# Substitutions in a minibinder against a SIMPL domain protein

A leucine on a helix stands out among the mostly polar residues of this site on the target, a SIMPL domain-containing protein from Arcobacteraceae. All structures, and all judgments of whether binding rises, falls or holds, are computed rather than measured.

Target sequence: MKKILLSAAFSVLPLFSYDIHFNKSFEENIKPDMLTTRLSVIVESKKENLISNTLSNFNSHIKKVDSIKKNNGSLYIRPKYIYKDNTSRIDGYVGELNYIISSKNSKKINDFLSDILSMKKNQNTSIRISNLTWKVSEESSNNVISNLRIKSIVWAKDYTNILSKKLNSVCKIKNIHINSNYNPNVLRMESSLMSVKTKTNTVPIPDNSEQKVQLDASYTLECN

Starting minibinder, 89 residues: SQEEEERREIREELTNLERDVRRGGDPDNLETNFEFIAERAEDFNERYGRRPDLQPLIDRLEDMFDRGVDPNDVEEVLRALDELKRMFQ

The two are predicted to dock like this:
Amino acid sequence: MKKILLSAAFSVLPLFSYDIHFNKSFEENIKPDMLTTRLSVIVESKKENLISNTLSNFNSHIKKVDSIKKNNGSLYIRPKYIYKDNTSRIDGYVGELNYIISSKNSKKINDFLSDILSMKKNQNTSIRISNLTWKVSEESSNNVISNLRIKSIVWAKDYTNILSKKLNSVCKIKNIHINSNYNPNVLRMESSLMSVKTKTNTVPIPDNSEQKVQLDASYTLECN
Amino acid sequence: SQEEEERREIREELTNLERDVRRGGDPDNLETNFEFIAERAEDFNERYGRRPDLQPLIDRLEDMFDRGVDPNDVEEVLRALDELKRMFQ
Repeated sequence: MKKILLSAAFSVLPLFSYDIHFNKSFEENIKPDMLTTRLSVIVESKKENLISNTLSNFNSHIKKVDSIKKNNGSLYIRPKYIYKDNTSRIDGYVGELNYIISSKNSKKINDFLSDILSMKKNQNTSIRISNLTWKVSEESSNNVISNLRIKSIVWAKDYTNILSKKLNSVCKIKNIHINSNYNPNVLRMESSLMSVKTKTNTVPIPDNSEQKVQLDASYTLECN
Repeated sequence: SQEEEERREIREELTNLERDVRRGGDPDNLETNFEFIAERAEDFNERYGRRPDLQPLIDRLEDMFDRGVDPNDVEEVLRALDELKRMFQ
């Protein structure tokens, strides 16, 4: 009876499957390849048409420049209010033209920004340029993430074989869940106001340092 | 004072516009730059209540710039700009 029960318990164990659950992070360094900035042209006037004409002139010029990449273009005009005699009154308008500007070439982006700064001809126009930041292009990001995904799957295959040998079991990959929470360095607009009385046409180029791209994988193995 | 500062700024902008007129700058840019100066000059005159002769001069200059500054008109435009600048001495 005890020998038969012990043998039956051991015989049942080879038919029992169980799951092993674990996580692994995969990393790669990537060097950003795109200099990026936010450009804002701000015009104040009591005459809406004067604002519109000025901003359209800037916008037309920006659209003609092919040497840089332009994203998220927007133009809007809003009333400017003052508080006078216990009432809120319109005291003119403010127009704003915005772009995200990027280039792989620091000279091209500086030449473009210098050119825009030289278009300021009056005190009613302000040009704001955010600090330049190195960002990873979509192409570079996609390539690195794709390579990390392959690496994480290949690693799991090799690891499952090693683990099977060490456990004297047959393990198979049951599930791989990959979370690619790569968030490229996103410049939130911090006003470095280049309020411009131009003494210099050159915007400082930041140091370009490697960034870490991380991919997290969750694995479930089924072992028998 | 604030009034003196605003005077100086208007004179500086007029001097810069005179320079651009002498160079033969783009007519649309010259017109736009003058319209901004005119707005500031009108605001100054309203705030400090100084001169009834300002608006006729501004209107004349606006008309000259609207037509475009022909090389033959440069000296007439410069004389009118200098007259306007003298109002802000």

Each trial modifies the running best, and every substitution is in the binder.

## Helices 1 and 2 of the binder

Trial 1 makes E13D in helix 1 and D28K in helix 2; the starting design has no reliable pose from which to read contacts. The pair produces a large gain in predicted binding and is kept. D13 rests against target N122 and hydrogen-bonds to the Q123 backbone, while K28 makes no lasting contact. The shorter acid may suit this target loop, although neither substitution is tested alone.

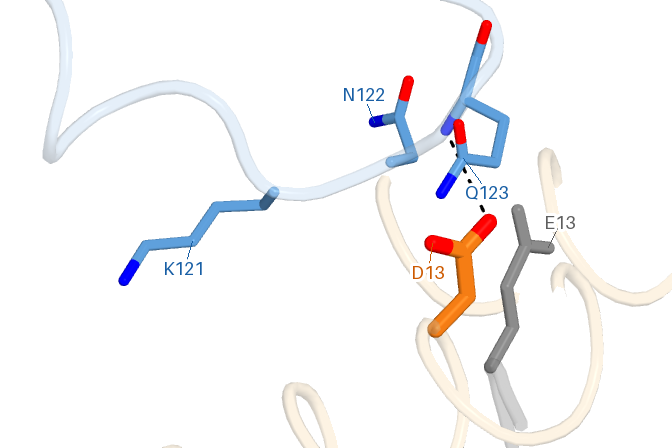
E13D near target K121, N122 and Q123, with the old side chain gray, the new one orange and target residues blue. Here and below, any dashes link polar atoms that lie close in one sampled model; the description keeps to bonds found in a majority of the models.

Trial 2 combines D13Q, at that loop contact, with E35Q, whose glutamate lies against target L50. The change sharply decreases predicted affinity and is discarded. The binder can no longer be placed reliably. Glutamine, like the original glutamate, may be too long at position 13.

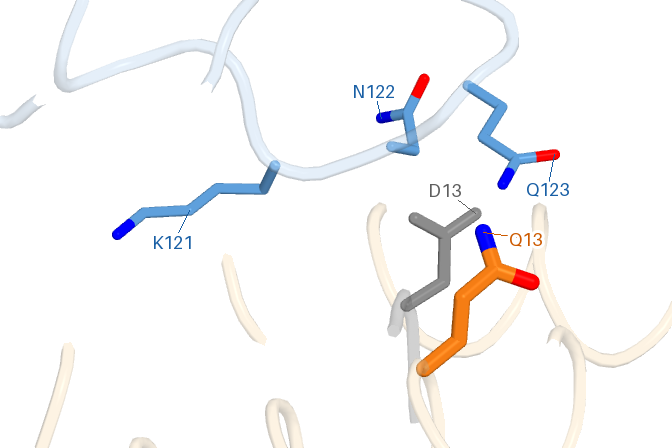
D13Q beside target K121, N122 and Q123.

Trial 3 introduces E35W and D43W, where E35 meets target L50 and D43 grazes target K46. If both are applied, binding is expected to fall steeply, so neither is retained. No dependable pose emerges; the bulky rings may be hard to accommodate on this largely polar surface.

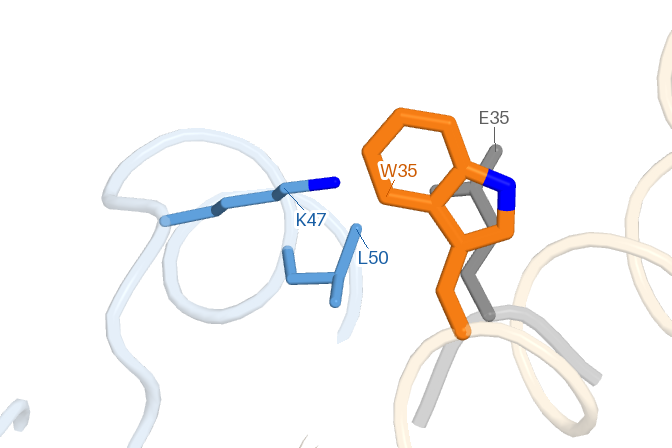
E35W beside target K47 and L50.

Trial 4 makes N45Q in helix 2 and D70K in a loop, both without persistent target contacts. When they are introduced, predicted binding is improved, and both are carried forward. Neither new residue engages the target, so contacts do not explain the gain.

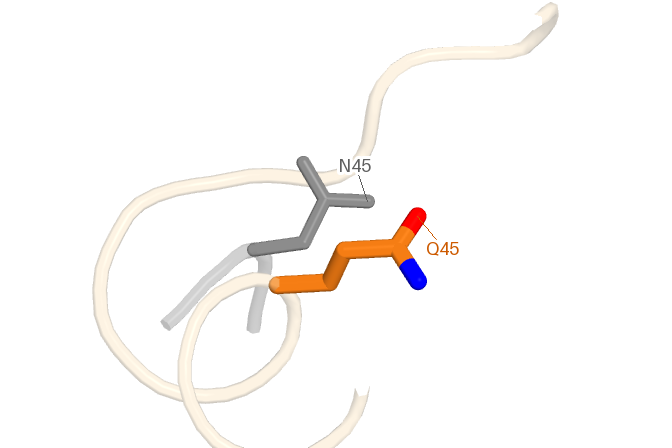
N45Q, with no target residue near enough to draw.

Trial 5 pairs E35L with R40N, replacing residues that touch target L50 and Q123, respectively. The pair is an improvement for modelled binding and joins the running best. L35 stays against target L50, N40 hydrogen-bonds to target N124, and binder D13 gains a further hydrogen bond to Q123. Either the nonpolar pairing or the new polar bonds could be responsible.

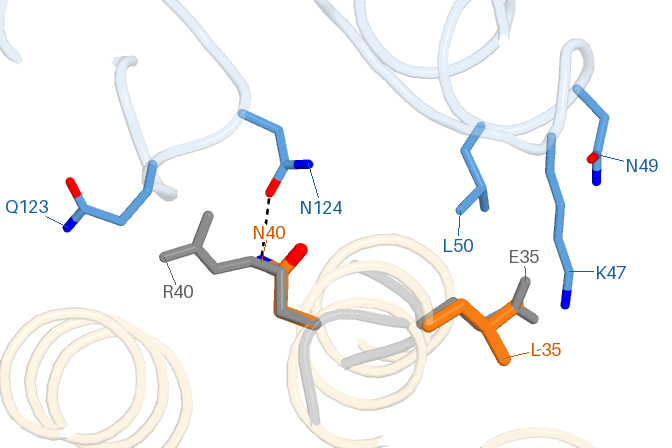
E35L and R40N with target K47, N49, L50, Q123 and N124.

Trial 6 makes E9N, L14T and N16T. E9 touches target Q123, L14 has no stable target contact, and N16 hydrogen-bonds to the target K121 backbone. Swapping these in yields a stronger predicted binder, which becomes the running best. N9 still meets Q123 and T16 rests on K121, but D13 loses its added hydrogen bond and binder F36 leaves target S45. These contacts offer no clear reason for the gain.

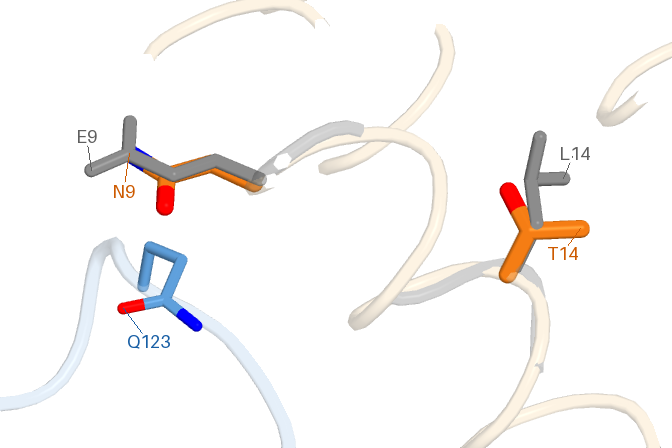
E9N and L14T with target Q123.

## The centre of the interface and its flanks

Trial 7 combines D13K, F36D and E39Q. D13 contacts target N122 and Q123; F36 sits among target V43, L50, N122 and N124; and E39 hydrogen-bonds to target S45 and the K46 backbone. The set produces a large loss in predicted binding and is dropped. No reliable pose remains. Charge reversal at the loop, a charge replacing the phenyl ring and a weaker hydrogen-bond acceptor at position 39 could each contribute.

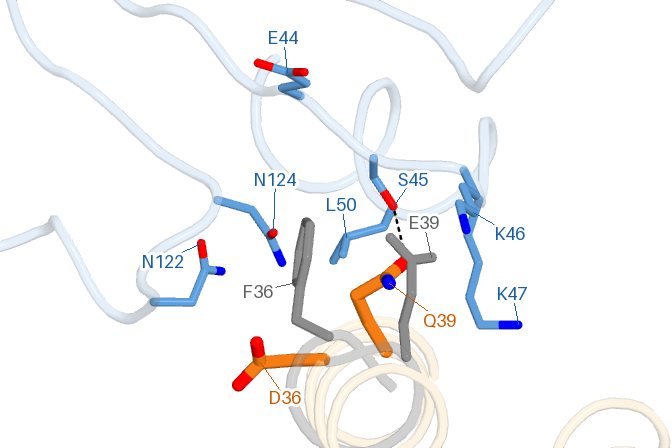
E39Q and F36D near target S45, K46, L50, N122 and N124.

Trial 8 replaces the same phenylalanine and hydrogen-bonding glutamate through F36E and E39H. The change greatly decreases computed affinity and is rejected. E36 retains only target L50, while H39 hydrogen-bonds to target S45 and touches L50 and N124, but not K46. The binder shifts toward target K47, N49 and N53, losing helix 1 contacts with N122 and Q123. A carboxylate is probably a poor replacement for a ring lying between nonpolar side chains.

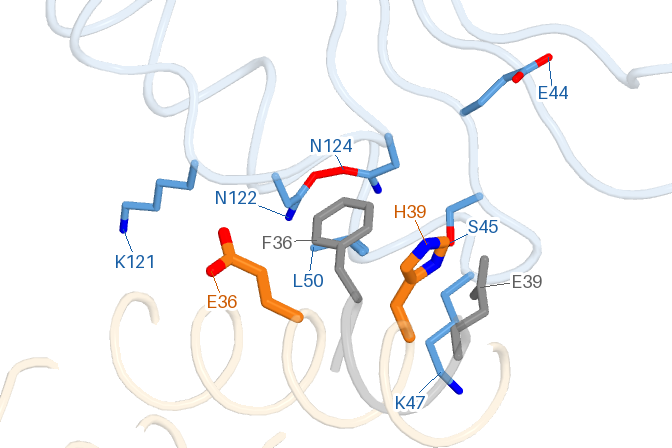
E39H and F36E near target S45, L50, N122 and N124.

Trial 9 makes N9L, at a contact with target Q123, and F36V, at the central ring. With both applied, binding is expected to drop markedly, and the running best stands. L9 has no stable contact, and V36 reaches target L50 and N122 but not V43 or N124. The binder slides toward target N53, and its E12 and D13 lose their hydrogen bonds to Q123. Hydrophobicity without the ring's reach may be insufficient.

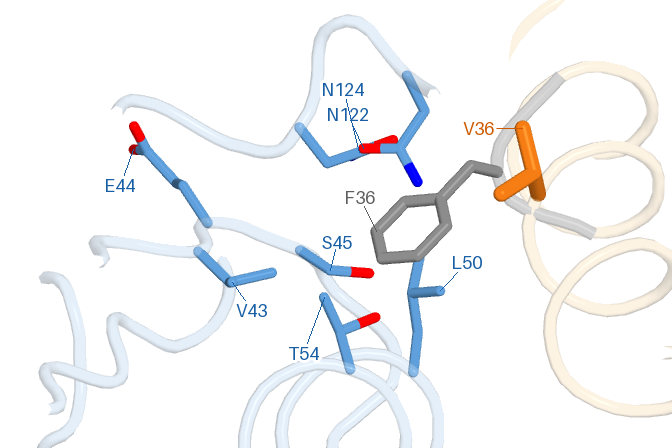
F36V near target V43, L50, N122 and N124.

Trial 10 introduces N9T and K28W, where N9 lies against target Q123 and K28 only brushes target N53. Predicted binding is weakened, and the pair is set aside. T9 keeps the Q123 contact and W28 settles against N53. Binder N33 gains a hydrogen bond to target N122, while E12 loses its bond to Q123, possibly an unfavorable exchange.

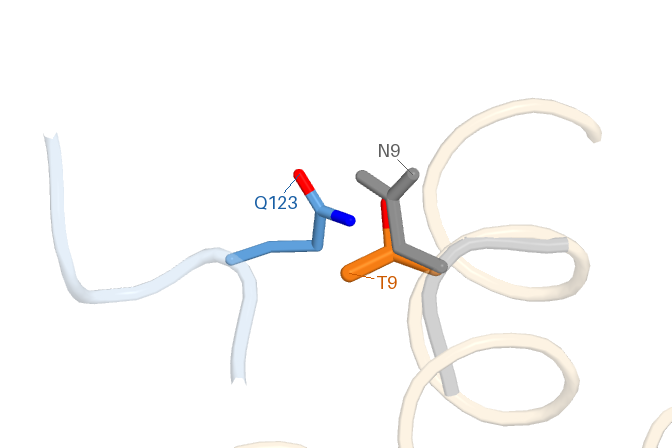
N9T beside target Q123.

Trial 11 pairs R19E, at a position without lasting target contact, with F36Y, on the ring touching target V43 and L50. The pair is a major setback for modelled binding and is not kept. E19 makes no stable contact either. Y36 retains target N122 and N124 but loses V43 and L50, and binder E12 again loses its hydrogen bond. The hydroxyl may displace the ring from its nonpolar partners, though the charge reversal could also matter.

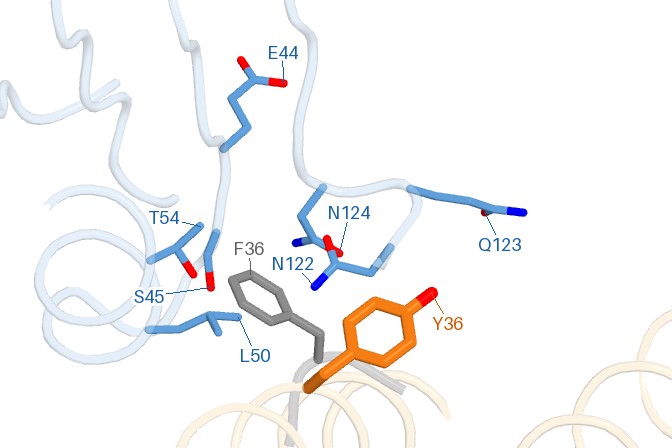
F36Y near target L50, T54, N122 and N124.

Trial 12 enlarges neighboring residues that both contact target L50, through L35F and F36W. Swapping them in leaves a much weaker predicted binder, which is discarded. F35 stays on L50, and W36 keeps the former ring's partners while adding target E44, S45 and a hydrogen bond to T54. Binder D13 also gains a bond to Q123. However, binder T32 loses its hydrogen bond to target N53, and E39 its packing against target K46. The extra bulk may disturb the seating of helix 2 despite the added contacts.

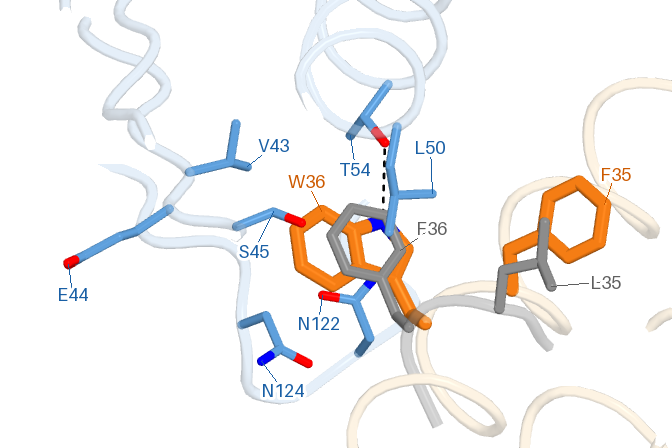
F36W and L35F near target V43, E44, S45, L50 and T54.

## Along the target loop from K121 to N124

Trial 13 makes E12Q and D20E. E12 hydrogen-bonds to target Q123, and D20 forms a salt bridge with target K121. The pair produces a large loss in predicted binding and is rejected. Neither new residue holds a target contact, and a new salt bridge between binder E46 and target K46 does not compensate. The loop may require particular charges and side-chain lengths, although the two effects are not separated.

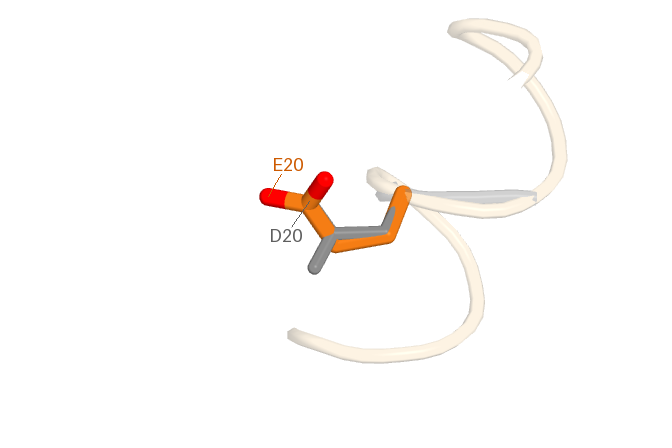
D20E, with the old binder superimposed on the new pose and no target residue near enough to draw.

Trial 14 combines F36H, at the central ring, with N40Q, at the hydrogen bond to target N124. The change strongly decreases expected affinity and is dropped. The complex has no dependable pose. A smaller, more polar ring may suit target V43 and L50 poorly, and the longer amide may overshoot N124.

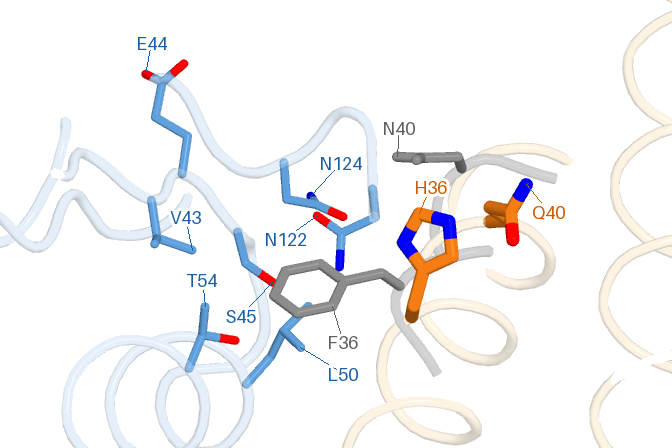
F36H and N40Q near target V43, L50, N122 and N124.

## Binder positions 35 and 9

Trial 15 makes T15D, at a position lacking stable target contact, and L35E, against target L50. If both are applied, binding is predicted to stay about level, and the running best is unchanged. The restored glutamate still touches L50, probably through its methylene groups. This hints that R40N mattered more in trial 5, without isolating it.

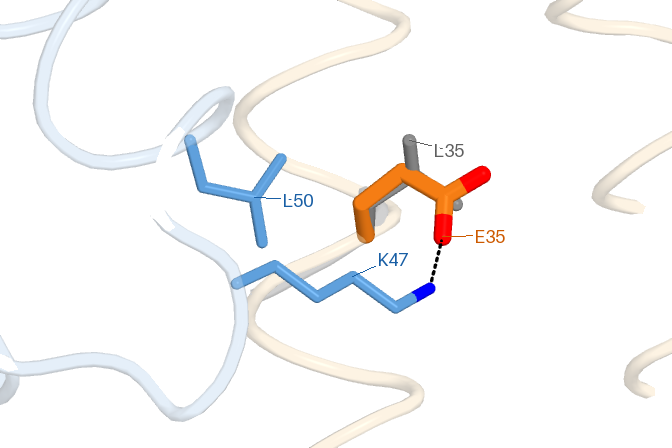
L35E beside target K47 and L50.

Trial 16 introduces N9D and F44V; N9 touches target Q123, whereas F44 has no persistent target partner. Computed binding is left essentially unchanged, and the pair is not adopted. D9 preserves the Q123 contact, plausibly because it resembles asparagine in shape, and V44 remains unengaged.

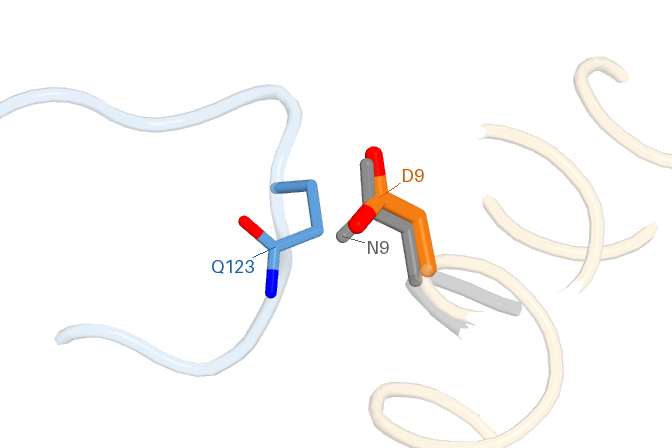
N9D beside target Q123.

Trial 17 pairs N9D, again at target Q123, with D53G in helix 3, where the aspartate makes no lasting target contact. This is a roughly neutral change for predicted binding and is not carried forward. D9 meets Q123 and G53 makes no stable contact, again suggesting that position 9 tolerates a negative charge.

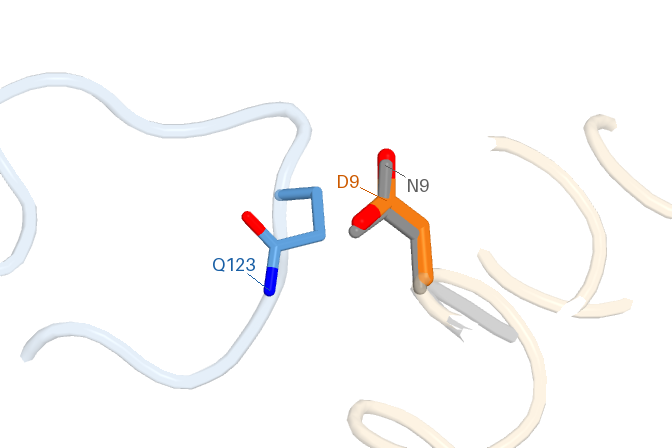
N9D with target Q123.

## What the target wants from a binder

The best design overall comes from trial 6 and carries E9N, E13D, L14T, N16T, D28K, E35L, R40N, N45Q and D70K. It has a confidently modelled interface and is predicted to bind far better than the start.

Final sequence: SQEEEERRNIREDTTTLERDVRRGGDPKNLETNFLFIAENAEDFQERYGRRPDLQPLIDRLEDMFDRGVKPNDVEEVLRALDELKRMFQ

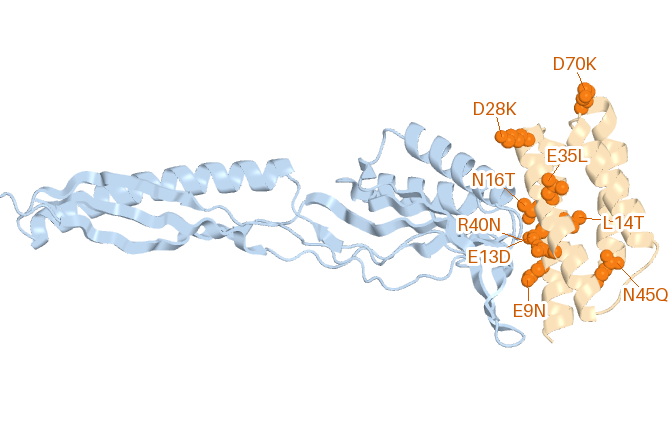
The final complex, with the target pale blue, the binder pale orange and side chains that differ from the start as orange spheres.

Because substitutions are always tested together, preferences at single positions are inferences. The predictions favor phenylalanine at binder position 36, spanning target V43, L50, N122 and N124. Around it, helix 2 supplies polar partners: T32 for target N53, E39 for S45 and the K46 backbone, N40 for N124, and D43 for the K46 charge. On helix 1, they favor acids facing the target loop, with E12 and the short D13 bonding to Q123 and D20 pairing with K121.

Binder position 35 appears to accept leucine or glutamate, and position 9 asparagine or aspartate. The predictions disfavor smaller, larger or more polar replacements for F36, aromatic bulk at position 35, longer side chains at 13, and changes that break the acids' contacts with the target loop.